# Shaping a nanobody interface on YoeB

The target is YoeB, a putative mRNA interferase from Bacteroidota. The site spans two helices and a neighbouring strand and loop, where hydrophobic side chains lie among glutamates and other polar groups.

Target sequence: MGYGKFQITFTEKAITHLSFWQKSGNKVIIKKIEQLPESISNTPAEGIGKPELLKHELAGRYSRRISHEHRIVYRVDGDTVYILSLKGNY

Starting nanobody (VHH): QVQLVESGGGLVQTGGSLRLSCAASGRLFKYLGSGWFRQAPGKEREFVSSISSNGGTTFYANSVKGRFTISRDNAKNTVYLQMNSLKAEDTAVYYCAALYQSVYGGRPIVHVLYWGQGTQVTVSS

Nothing here has been measured at the bench: the structures and all effects on binding are computed. Numbering is sequential along each chain and follows no antibody scheme. Each mutant is made from, and compared with, the working design, meaning the best one so far. Mutations are always in the binder.

## CDR1 and CDR3 against the helices

The first mutant combines L28->W in CDR1 with Y100->N in CDR3. L28 rests against target L18 and E34, and Y100 against target E12 and I15. The pair is predicted to be damaging, and no reliable bound arrangement emerges. Tryptophan may be too bulky, or asparagine may cover too little hydrophobic surface, but the two effects cannot be separated.

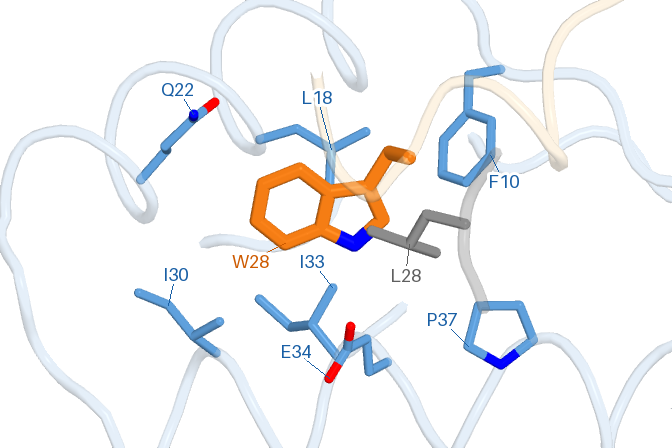
L28->W near target L18, I33 and E34, with the old side chain gray, the new one orange and target residues blue. These views use one predicted model apiece and draw its polar contacts as dashes; the text counts only contacts that most of the models share.

Next come L32->S in CDR1 and L113->M in CDR3. L32 only grazes target I15 and L18, while L113 lies against target I15 and S19. The predicted effect is negative. The binder's placement becomes uncertain, so I can only infer that a polar serine, a more flexible methionine or both suit the surface around target I15 less well.

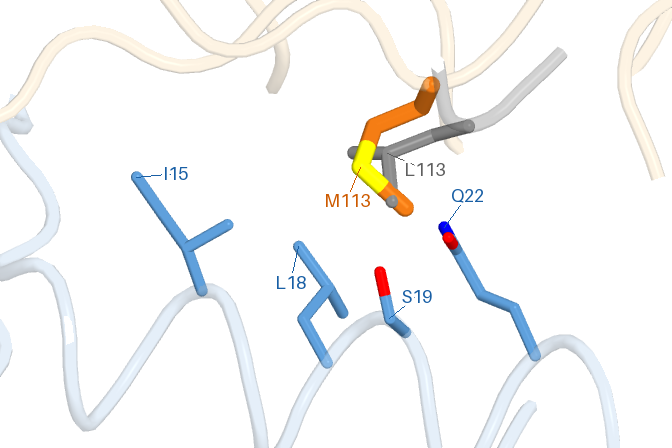
L113->M beside target I15, L18, S19 and Q22.

G33->P changes a CDR1 glycine that has no lasting contact with the target. It is predicted to be tolerated, with no real gain, and the working design keeps glycine. Proline makes no steady contact either, although neighbouring L32 now reaches target F10. The loop apparently accepts a more restricted backbone here.

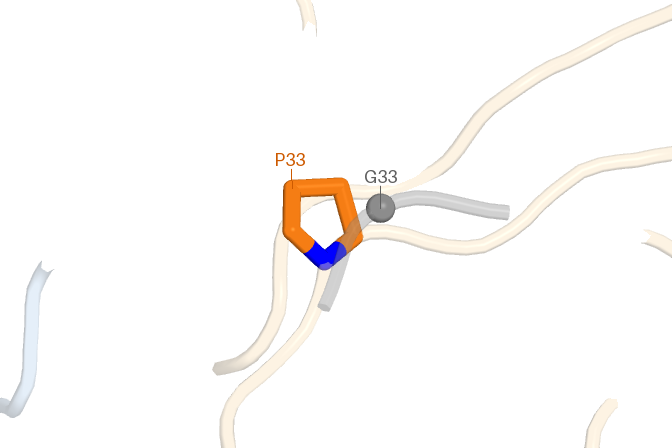
G33->P, with no target residue near enough to be drawn.

L113->K, on its own, replaces the leucine touching target I15 and S19. This mutation is predicted to be damaging and leaves no dependable model of the complex. A likely cost is bringing a charged group, which prefers water, up against the target's isoleucine.

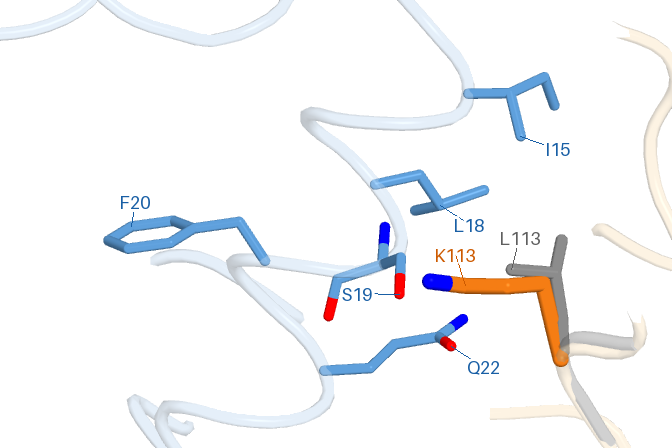
L113->K overlaid on the earlier design's pose, near target I15, L18 and S19.

Back in CDR1, R27->Y swaps out an arginine that leans on target E34. Here the predicted effect is negative, with no well-defined docking. Arginine's positive charge probably suits this acidic stretch of helix in a way that a neutral ring cannot match.

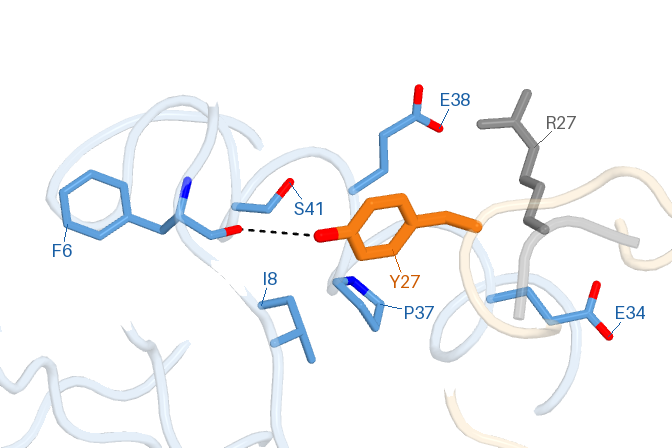
R27->Y near target E34, P37 and E38.

The following mutant carries Y31->I, H111->N and Y114->W. In CDR1, Y31 touches target I8, F10 and P37. In CDR3, Y114 touches target Q22, and H111 has no steady partner. The combination is predicted to be damaging, and the binder cannot be placed with confidence. Losing the ring that bridges the target's strand and helix is a plausible cause, though the other mutations may contribute.

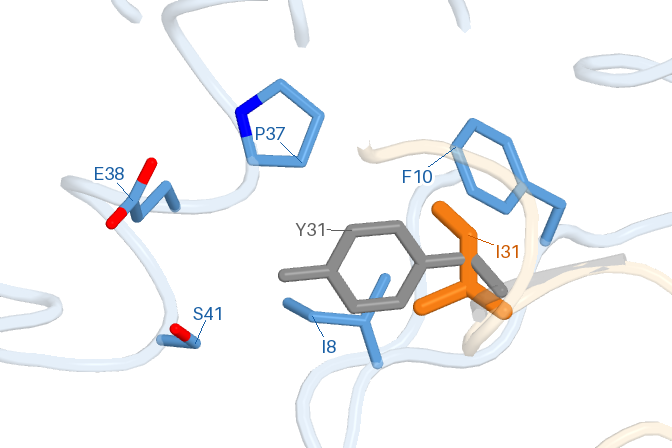
Y31->I overlaid on the earlier design's pose, near target I8, F10 and P37.

V103->T and H111->R alter two CDR3 residues, neither in regular contact with the target. Together they are predicted to be advantageous, and both enter the working design. R111 forms a hydrogen bond to target T16, while T103 still has no partner. Arginine's longer reach offers an explanation, but neither mutation is tested alone.

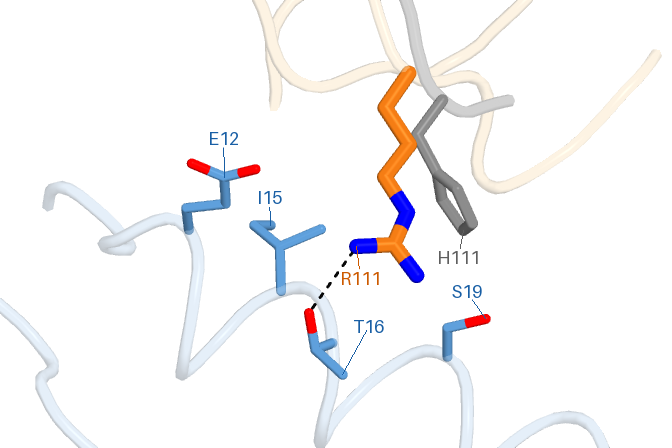
H111->R near target E12, I15, T16 and S19.

## Where the strand meets the helices

L32->F and G33->P in CDR1 now arrive with R107->E in CDR3. L32 just brushes target I15, and the other two positions make no steady contact. The predicted effect is positive, so all three are carried forward.

The binder shifts, seating F32 against target F10 and I15, and P33 against target T9. R27 now touches target E34, Y31 target E38, and S52 target Q7. In exchange, Y31 leaves target F10, and the hydrogen bonds from the Q1 backbone to target E34 and from R111 to target T16 disappear. Phenylalanine probably fills space that leucine leaves open. Since proline alone is neutral in the earlier background, any benefit from it seems to depend on its company.

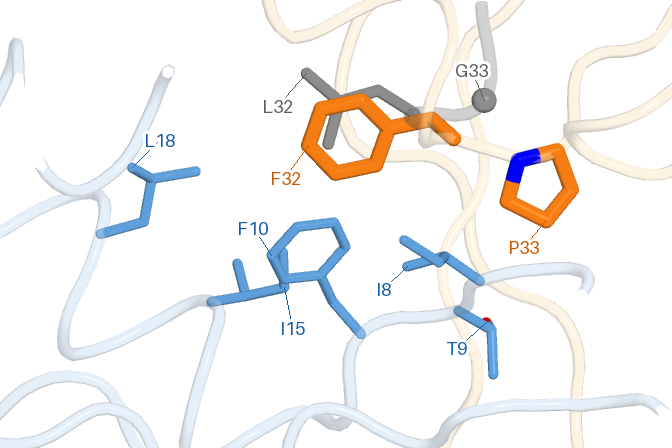
L32->F and G33->P beside target T9, F10, I15 and L18.

L28->F puts a ring in place of the leucine lying against target L18 and E34. It is predicted to be damaging. F28 keeps both contacts and adds target I33, while Y31 touches target F10 again and hydrogen bonds to the backbone of target E34. These gains do not explain the result, though the larger ring may fit awkwardly between the helices.

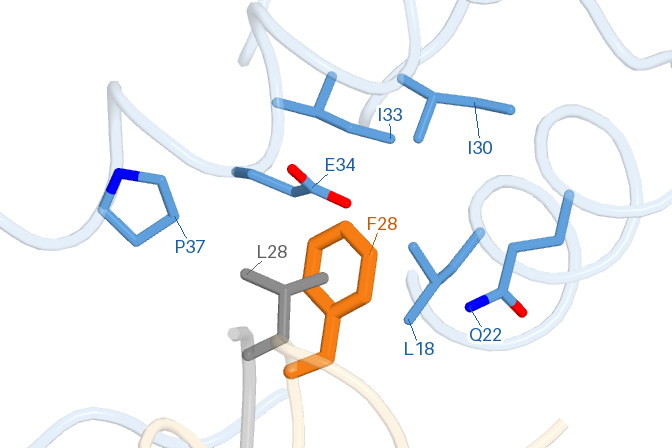
L28->F among target L18, Q22, I33 and E34.

Another mutant joins the reversion F32->L to S53->R and T57->S in CDR2. F32 sits on target F10 and I15, S53 hydrogen bonds to the backbone of target I8, and T57 to target Q7. The predicted effect is strongly negative, and no convincing complex is found. Arginine may not fit where serine approaches the strand so closely, and removing the ring could add to the loss.

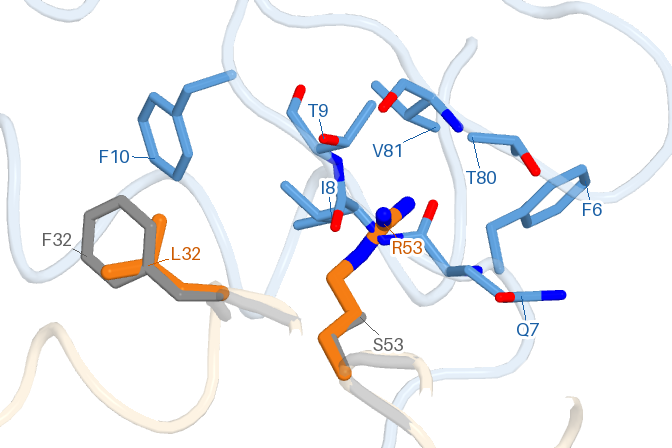
S53->R and F32->L overlaid on the earlier design's pose, near target Q7, I8, T9 and F10.

L113->T shortens the CDR3 side chain that touches target I15. This one is predicted to be advantageous and joins the working design. T113 keeps the contact, while F32 gains target L18 and Y100 gains target F10. My reading is that a compact residue lets the nearby rings settle closer. That also fits the results with the longer lysine and methionine, although methionine comes with a second mutation.

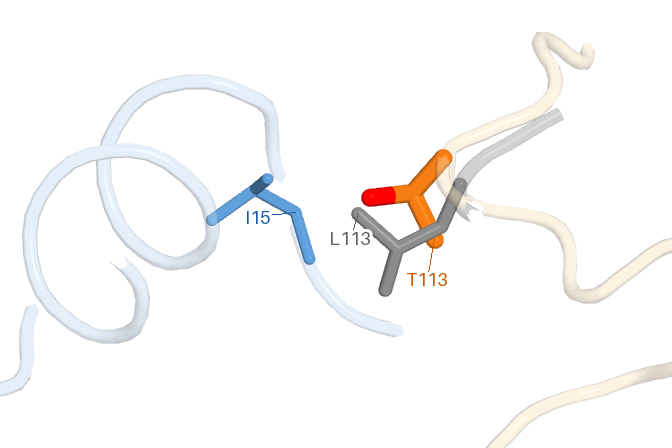
L113->T next to target I15.

## The helix groove and the CDR2 edge

L28->F is paired with L99->G in CDR3. In the current working design, L28 nestles against target L18, I33 and E34, whereas L99 has no consistent target contact. The pair is predicted to be severely damaging.

F28 keeps leucine's partners, but the binder moves. Y31 trades target E38 for target F10, F32 loses target L18, and P33 loses target T9. New contacts from T103 to target Y82 and from R111 to target E12 evidently do not compensate. Glycine may loosen CDR3 while the ring displaces CDR1.

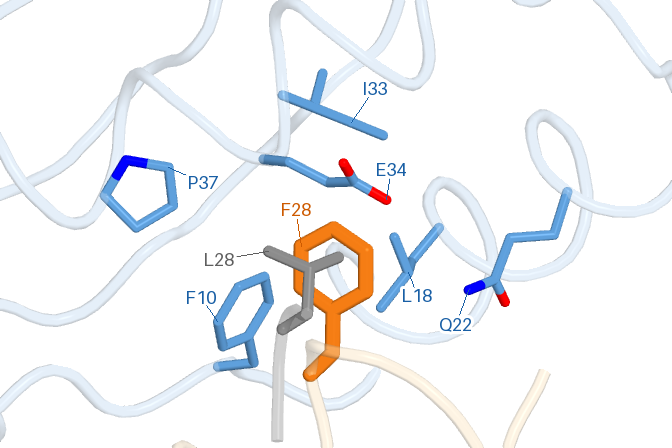
L28->F near target F10, L18, I33 and E34.

S53->R with T57->N changes the CDR2 residues that hydrogen bond to the backbone of target I8 and to target Q7, respectively. A large negative effect is predicted, with no trustworthy bound position. F32 is intact this time, so altering CDR2 is enough to cause the drop. Crowding by arginine is my suspicion, but both mutants containing it also change T57.

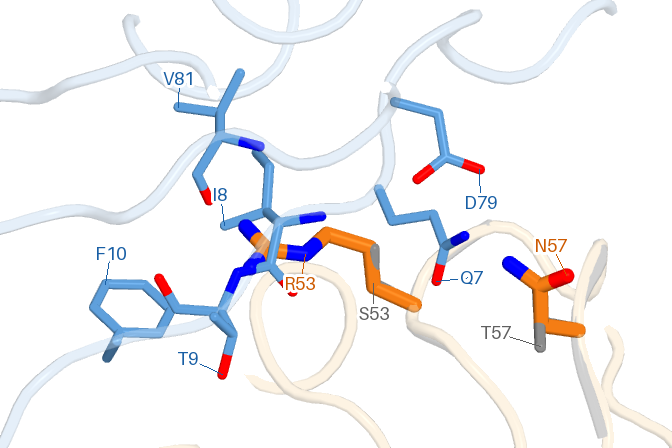
S53->R and T57->N overlaid on the earlier design's pose, near target Q7, I8 and T9.

Now take L28->F, T57->S and R111->E together. L28 contacts target L18, I33 and E34, T57 bonds to target Q7, and R111 no longer has a steady partner. This mutant is predicted to be highly damaging.

S57 preserves the hydrogen bond, E111 stays unengaged, and F28 additionally reaches target Q22. Y31 gains target F10 and a bond to the backbone of target E34, while N54 exchanges contact with target Y3 for a backbone bond to target G2. In CDR3, Y100 loses target F10, and S102 loses its hydrogen bond to target E12. Those CDR3 losses may matter more than the gains.

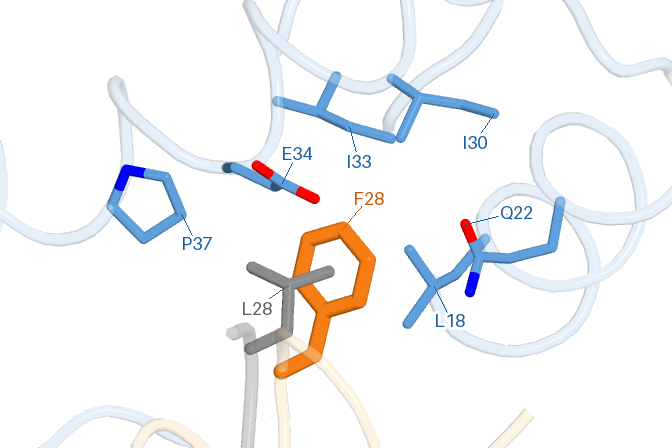
L28->F with target L18, Q22, I30, I33 and E34.

L28->F is then made alone in this working design, replacing the same leucine against target L18, I33 and E34. The predicted effect is strongly negative. F28 again adds target Q22, Y31 makes the same new contacts, and Y100 and S102 suffer the same losses. Phenylalanine is therefore sufficient for a large predicted penalty, probably because its bulk disturbs the seating of both loops. Its companions in the other mutants cannot be blamed on this evidence.

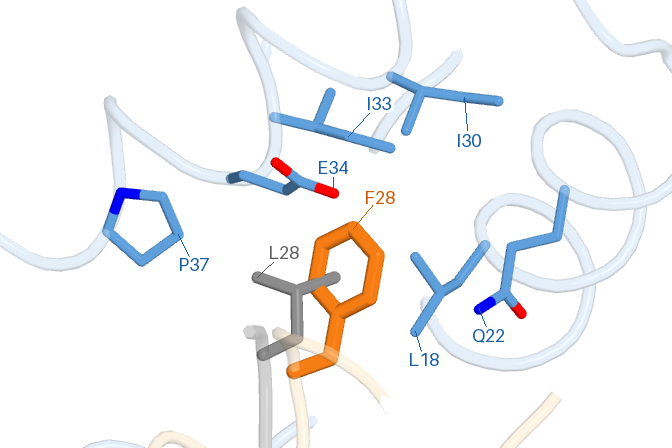
L28->F beside target L18, Q22, I33 and E34.

The next pairing is L28->F with Y104->V, changing that helix-facing leucine and a CDR3 tyrosine with no stable target contact. It is predicted to be very damaging. V104 finds no partner, F28 and Y31 gain the same contacts as with L28->F alone, and Y100 again comes off target F10. The S102 bond is not lost here, so its loss cannot be the whole explanation for phenylalanine's cost.

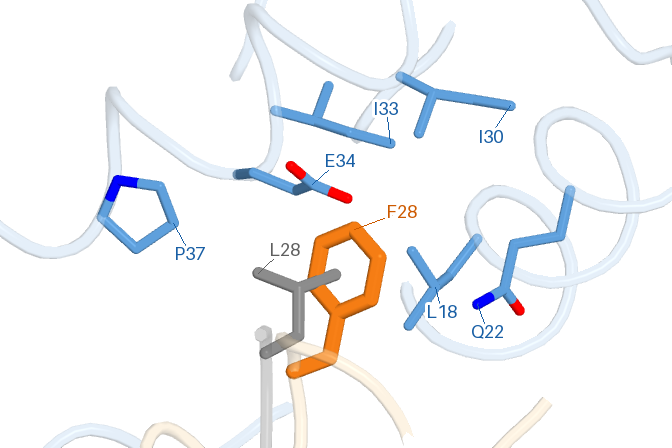
L28->F near target L18, Q22, E34 and P37.

L28->F, T57->S and L99->G together alter the leucine between the target helices, the threonine bonded to target Q7, and a leucine without a regular partner. The predicted effect is sharply negative.

The binder shifts, F28 adds target F10, and neither S57 nor G99 holds a contact. Y31 moves from target E38 to target F10, P33 leaves target T9, and S52 loses its hydrogen bond to target Q7. R111 gains a salt bridge to target E12, which apparently cannot offset the poorer fit along the strand.

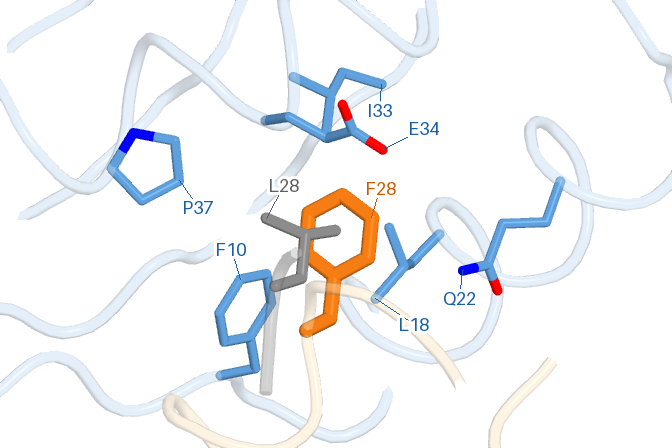
L28->F among target F10, L18, I33 and E34.

## CDR1 on the strand

P33->Q replaces the proline resting on target T9 with a flexible polar side chain. The mutation is predicted to be severely damaging. Q33 hydrogen bonds to target T9, Q101 also touches that threonine, and Y31 regains target F10, so the contacts alone do not account for the drop. Proline may help hold the loop in shape once F32 is present, even though it offers no advantage over glycine beside L32.

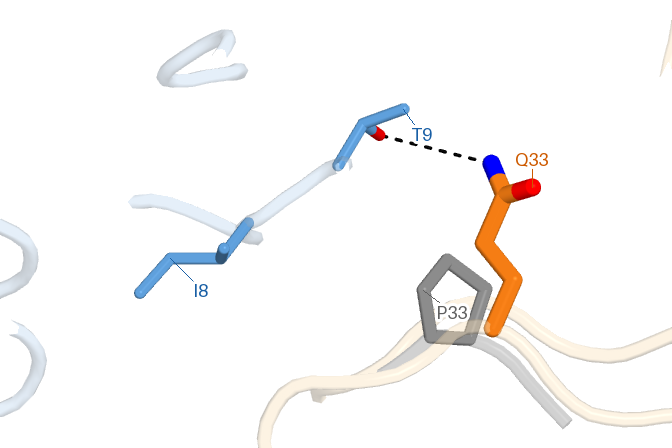
P33->Q beside target I8 and T9.

## What this surface wants from a binder

The best design overall is the one reached with L113->T, which also carries L32->F, G33->P, V103->T, R107->E and H111->R. It is predicted to be far better than the start, with moderate confidence in the modelled interface.

Final sequence: QVQLVESGGGLVQTGGSLRLSCAASGRLFKYFPSGWFRQAPGKEREFVSSISSNGGTTFYANSVKGRFTISRDNAKNTVYLQMNSLKAEDTAVYYCAALYQSTYGGEPIVRVTYWGQGTQVTVSS

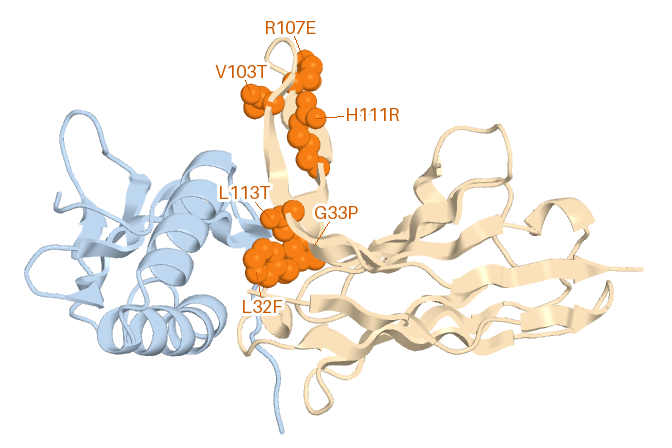
The whole final complex, with the target pale blue, the binder pale orange and side chains that differ from the start as orange spheres.

The predictions favor an aromatic centre, with binder F32 and Y100 covering target F10 and I15, and binder Y31 spanning target I8, P37 and E38. Around it, they favor closely sized side chains: leucine at 28 between the helices, proline at 33 against target T9, and compact threonine at 113 beside target I15. Arginine is preferred to tyrosine at 27, next to target E34.

The favored design also keeps a set of polar contacts along the strand and the start of the helix. In CDR2, the small hydroxyl residues S52 and T57 bond to target Q7, and S53 to the backbone of target I8, while N54 bonds to the backbone of target G4. In CDR3, Q101 pairs backbone to backbone with target F10 and E12, and S102 bonds to target E12.

The predictions argue against a ring at binder position 28, lysine at 113, glutamine at 33, and arginine at 53 together with a change at 57. They also caution against judging a mutation by its new contacts, since on this surface a side chain can touch more of the target while the binder as a whole is predicted to fit worse.